Shaping a nanobody to a helical site

An arginine juts from a largely nonpolar helical stretch of the target, a pyridoxamine 5'-phosphate oxidase N-terminal domain-containing protein. The nanobody is modelled against this helix and nearby strands and loops. All structures here are computer-generated, and all effects on binding are predicted from them rather than measured.

Target: MAILDQLGAEQYVSVTTYRRNGRAVSTPLWVASDGGALVVWTVEGSGKVKRIRNNPRVKIAPCDVRGRVLGESHPGTAEVLPAAHTERVRRLIVKKYGMAARVLVLSSRLRRGRAGTVAVRITLD

Starting nanobody: QLQLVESGGGLVQAGGSLRLSCTASGSDGDMGWFRQGPGKEREFVAYISWSGSITYYADSVKGRFTISRDNAKNTLYLQMNSLKSEDTAVYYCAANVVDDSLQFVWGKGTRVTVSS

Backbone model:
Amino acid sequence: MAILDQLGAEQYVSVTTYRRNGRAVSTPLWVASDGGALVVWTVEGSGKVKRIRNNPRVKIAPCDVRGRVLGESHPGTAEVLPAAHTERVRRLIVKKYGMAARVLVLSSRLRRGRAGTVAVRITLD
Amino acid sequence: QLQLVESGGGLVQAGGSLRLSCTASGSDGDMGWFRQGPGKEREFVAYISWSGSITYYADSVKGRFTISRDNAKNTLYLQMNSLKSEDTAVYYCAANVVDDSLQFVWGKGTRVTVSS
């Protein structure tokens, strides 16, 4: 719980996902707390989403905007949420990141539509 | 990996003009400018879509600043006219890459100081 709260307060987290051959891929992401879990808002059809659907094991660490890890990595489980959750998670991201998130939400809606993004819920071990 | 390099910052008198540039590598995404004044949080300044057809401005700069891009040169511009002391800040270029991350990648920033 304390670690989950700390990660949810970070500006960025590095989320590590795994390919079928076990190769790790790390992505810096915006993150928000959501009732005992972490949520991220990301692109539907992205490599990370495909990897999570294949293997829900992840690792999460605090990082900077470029993905440089700034703290301890924590194992967890990721779940791609049904589309109905995307709007709520998007609002959590906007609440946390303010004007930068508002601009990004607008940009994403114009480029890929509402259905082009998805929410992912992450629980820690 | 996307790299963003800003230039064109400096010291300018109030009422003056300055043009910022940002050279991007490895990106074909939407872009924008943010700024961070002394002791303040980073704030939105202007946004432009990849095609250039859609722009948005913060109310505080509307009518004074113009965002533009030259995709052949992979360069983003911010023309800043009628500068005020309140425009003093570090200006950051930002890009929303098209691939699998919904976040901004930031440049190192270029400092603009507006003297009264």

Numbering is sequential along each chain and follows no antibody scheme. Mutations are always in the binder, and each candidate is made from, and compared with, the running best.

1. Problem: Binder S101 only grazes target T27, P28, L29 and K48. What does S101M do? Solution: The prediction hardly moves, and the start remains the running best. Methionine rests against target T27 and P28, but this added contact seems to be worth little.

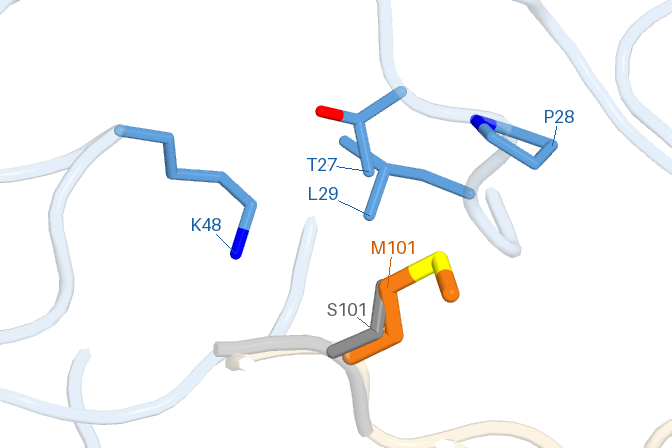
S101M is shown with the old side chain in gray, the new in orange, and target T27, P28, L29 and K48 in blue. Each close-up shows one of several predicted models, with close polar atoms joined by dashes; a bond that most other predictions lack is treated as absent in the text.

2. Problem: Binder D30 hydrogen-bonds to target S107 and forms a salt bridge with target R111, while binder S101 makes only light contact. How does D30Q/S101L fare? Solution: It underperforms in silico and is dropped. Neither new side chain can be placed reliably. Removing the charge opposite the arginine is a plausible cause, but leucine may also contribute.

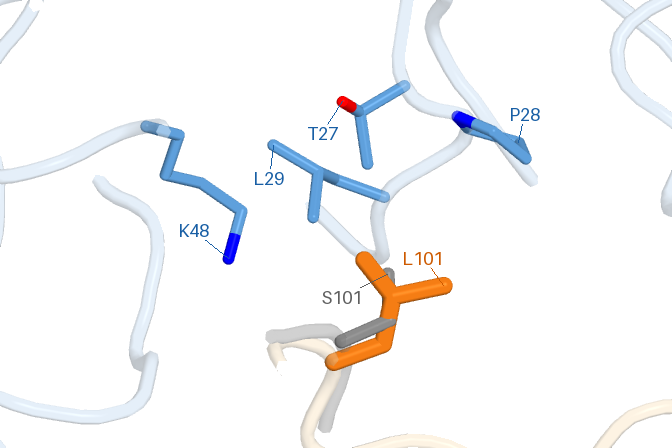
S101L appears with target T27, P28, L29 and K48.

3. Problem: Binder Y47 lies against target V103 and S107, hydrogen-bonding to the serine. What follows from Y47F? Solution: It is expected to help and becomes the running best. The ring keeps target V103. Binder W50 gains contact with target R111 and binder Q103 bonds to the backbone of target W30, though binder D30 loses its salt bridge. A purely nonpolar ring may suit the neighbouring valine better.

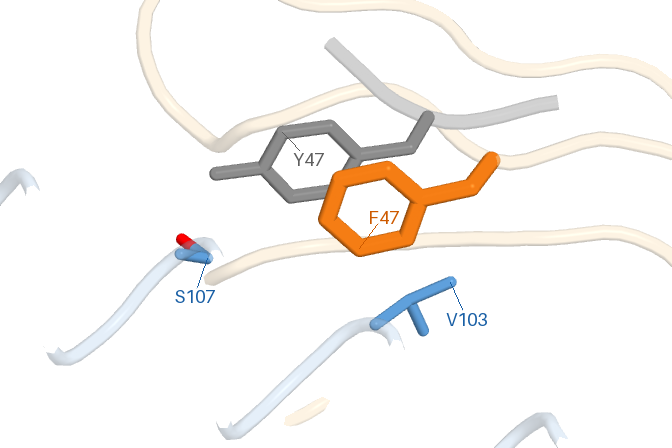
Y47F is drawn beside target V103 and S107.

4. Problem: Binder W50 leans on target R111, and binder D99 brushes target R111 and R112. What about W50G/D99Q? Solution: It comes out about level and is not kept. Glycine scarcely reaches the target and glutamine finds no lasting partner. Binder D30 regains its salt bridge, perhaps offsetting the missing ring.

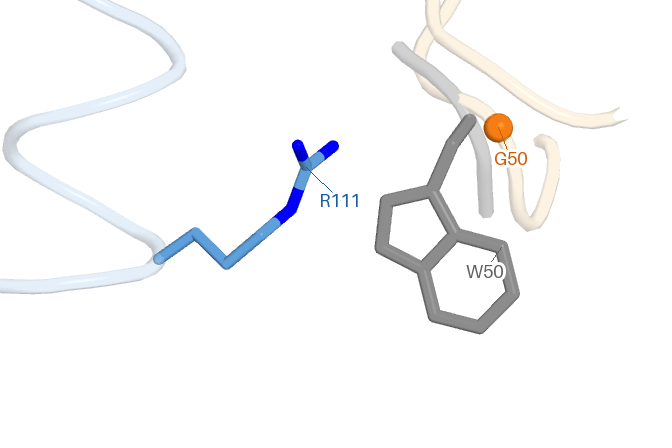
W50G is shown with target R111.

5. Problem: Binder N96 sits against target L104. Does N96D help or hurt? Solution: It is expected to hurt, so asparagine stays. Aspartate keeps that contact and hydrogen-bonds to target S107, but binder W50 loses its packing with target R111, and binder Q103 and F104 lose contacts with target W30. Placing a charge beside leucine probably costs more than the bond repays.

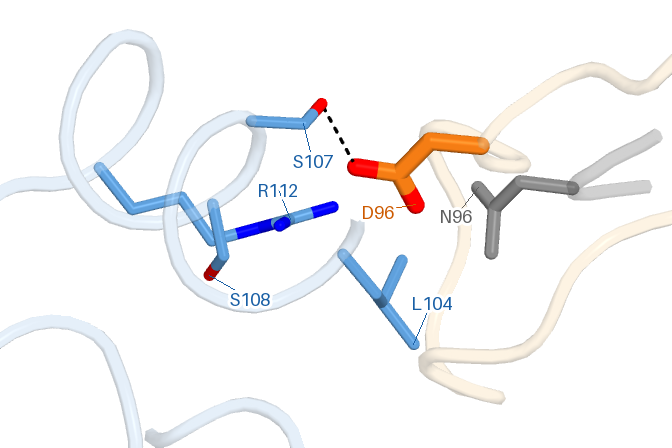
N96D appears with target L104, S107, S108 and R112.

6. Problem: Binder G29 has no consistent target partner, and binder N96 touches target L104. How does G29Y/N96F compare? Solution: It outperforms the running best in silico by a wide margin, and both mutations carry forward. Phenylalanine spans target V103, L104 and S107, while tyrosine merely skims target R111. Binder D30 and F47 add helix contacts, though binder Q103 loses its hydrogen bonds. Covering the nonpolar helix face is the likelier explanation, but neither mutation is tested alone.

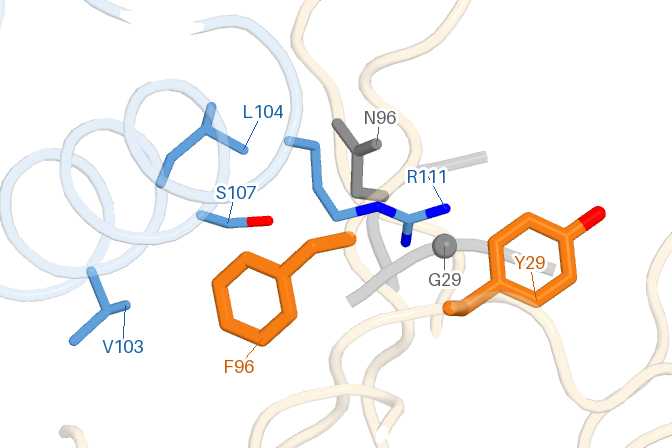
N96F and G29Y are drawn with target V103, L104, S107 and R111.

7. Problem: Binder D28 makes a backbone hydrogen bond with target R111, and binder S101 now hydrogen-bonds to target K48. What does D28L/S101G do? Solution: It is expected to hurt badly and is discarded. Leucine preserves the backbone bond, but glycine loses the bond to lysine. Binder V98 also loses target R111 and R112, although binder D100 gains a salt bridge with target R51. Glycine may loosen this binder loop, though the two mutations cannot be judged separately.

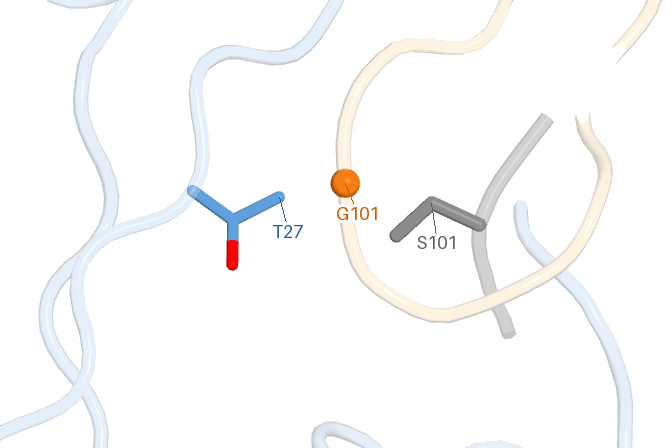
S101G is shown near target T27, with the old binder laid onto the new pose.

8. Problem: Binder V98 nestles against target R111 and makes a backbone hydrogen bond with target R112. What happens with V98W? Solution: The candidate underperforms heavily in silico, and valine stays. Tryptophan contacts target V43 and R112, while binder D30 loses packing with target R111 and binder S101 loses its bond to target K48. The bulky ring probably displaces its neighbours.

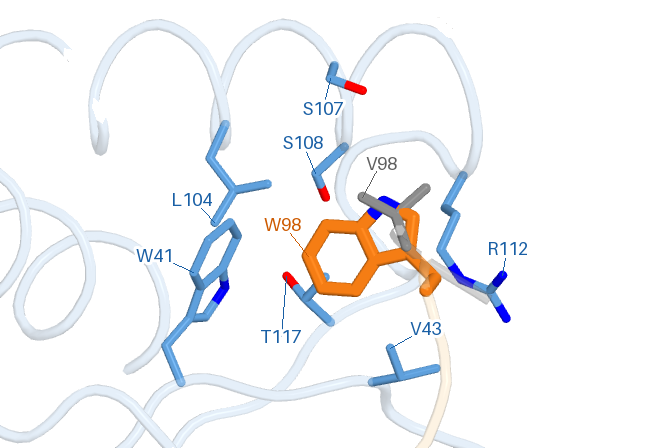
V98W appears among target residues including W41, V43, S108 and R112.

9. Problem: Binder D28 has its backbone bond with target R111. How does the charge reversal D28R fare? Solution: It makes no clear predicted difference, and the running best stands. The new arginine has no stable target contact, suggesting that this bond is dispensable. That tolerance points tentatively to glycine as the trouble in candidate 7.

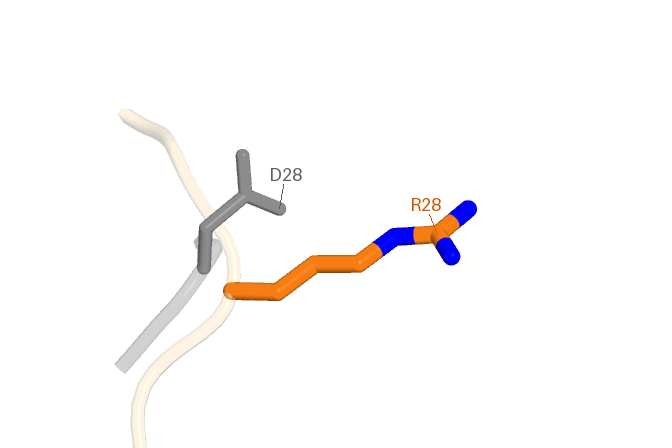
D28R is shown with no target residue close enough to draw.

10. Problem: Binder S49 just reaches target L110, and binder F96 covers target V103, L104 and S107. What comes of S49R/F96Y? Solution: The pair is expected to hurt and is set aside. Arginine lies along target L110 and tyrosine keeps the old ring's partners, but packing is lost between binder D30 and target R111, and between binder F47 and target S107. Either added polar group could be unwelcome on this greasy surface.

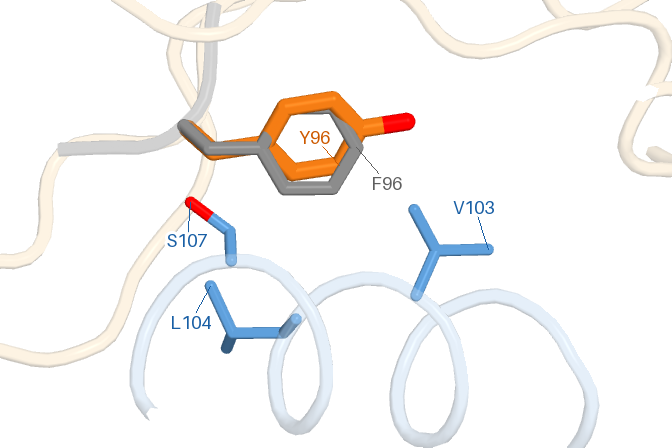
F96Y is drawn against target V103, L104 and S107.

11. Problem: Binder V98 meets target R111 and, through a backbone bond, target R112. What does V98S do? Solution: It underperforms sharply in silico and is rejected. The backbone bond survives, but the packing goes, as do the bonds from binder D100 and S101 to target K48 and the contact of binder F104 with target L104. Together with the tryptophan result, this suggests that a compact nonpolar side chain holds the loop in place.

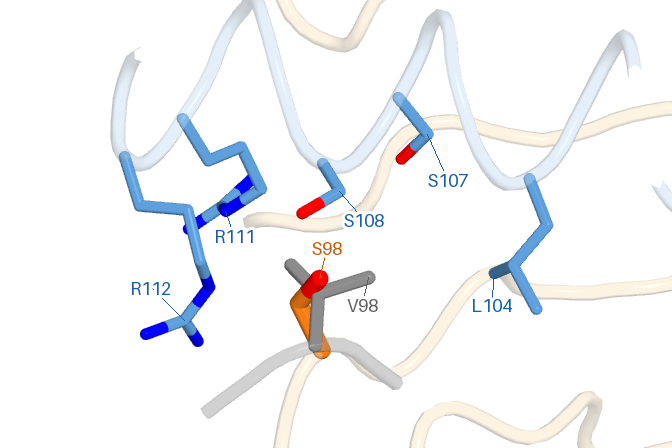
V98S appears with target L104, S107, S108, R111 and R112.

12. Problem: Binder F104 presses on target W30, A100 and L104. How does F104I compare? Solution: It is expected to help greatly and joins the running best. Isoleucine keeps the same partners. Binder F34 gains target V103 and binder W106 gains target A100, while binder F47 loses target S107 and binder L102 loses target L104. The smaller side chain may let the nanobody's body settle closer to the helix.

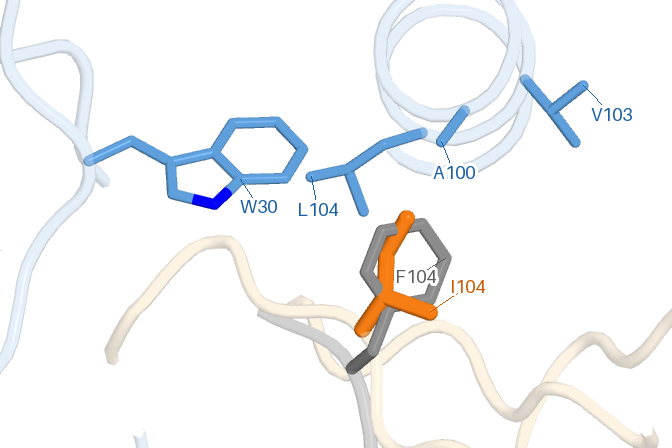
F104I is shown with target W30, A100, V103 and L104.

13. Problem: Binder F47 now touches target V103, L106 and L110. What follows from F47S? Solution: It underperforms in silico, so phenylalanine remains. Serine only grazes target V103, binder F34 loses that residue, and binder D30 parts from target R111. With both serine and tyrosine trailing phenylalanine, this position appears to prefer nonpolar bulk.

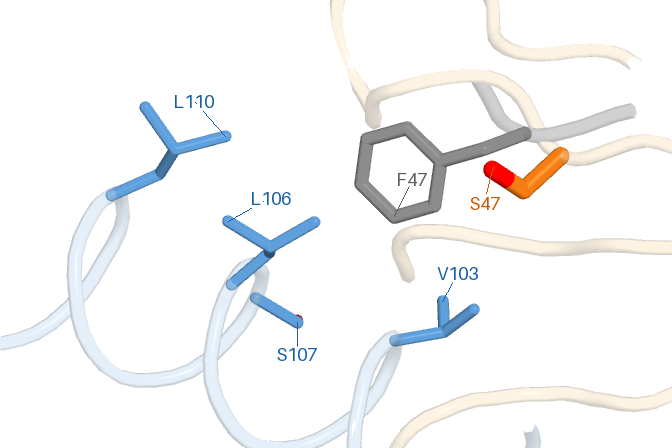
F47S is drawn beside target V103, L106, S107 and L110.

14. Problem: Binder D99 forms a backbone hydrogen bond with target R112. What about D99N? Solution: It roughly ties in silico and is not carried forward. Asparagine keeps the bond, which presumably needs no side-chain charge.

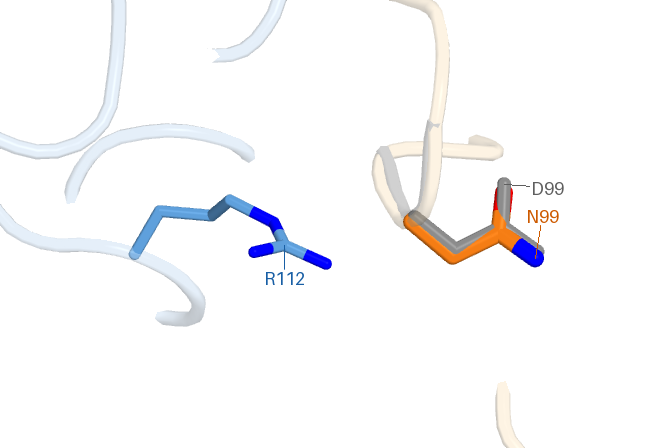
D99N appears with target R112.

15. Problem: Binder Q103 now only brushes target P28 and L104. What does Q103L do? Solution: It is predicted to be about neutral, and glutamine stays. Leucine tucks against target Y12, L29 and W30, and its loop neighbours gain hydrogen bonds. However, binder D30 loses target R111 and binder D99 loses its bond to target R112, so gains and losses may cancel.

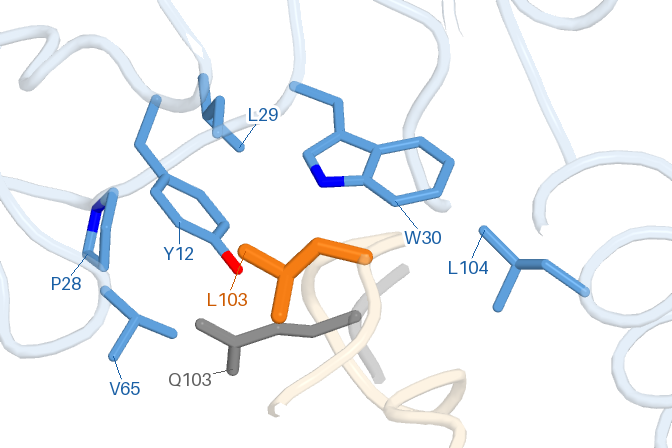
Q103L is shown among target residues including Y12, P28, L29 and W30.

The overall best is candidate 12, which carries G29Y/Y47F/N96F/F104I. It far outperforms the start in silico, and its interface is modelled with confidence.

Final nanobody: QLQLVESGGGLVQAGGSLRLSCTASGSDYDMGWFRQGPGKEREFVAFISWSGSITYYADSVKGRFTISRDNAKNTLYLQMNSLKSEDTAVYYCAAFVVDDSLQIVWGKGTRVTVSS

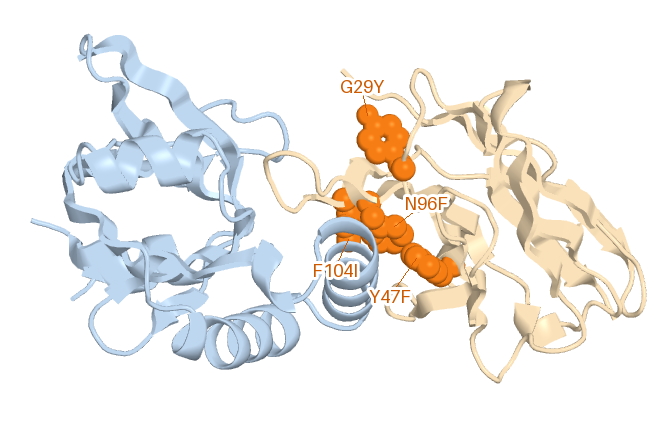
The whole final complex shows the target in pale blue and the binder in pale orange, with side chains that differ from the start as orange spheres.

Against this target, the predictions favor well-fitted nonpolar cover for the helix: phenylalanine at binder 47 and probably 96, valine at 98, and isoleucine rather than phenylalanine at 104. Binder L102, never varied, rests on the neighbouring strands. Around this core, binder D30 pairs with target S107 and R111, and binder D100 and S101 with target K48, though the separate worth of these bonds is uncertain. Binder positions 28, 50, 99 and 103 tolerate the mutations tried. The predictions argue against a charge at binder 96, serine at 47, serine or tryptophan at 98 and, less certainly, glycine at 101 or removal of the acid at 30.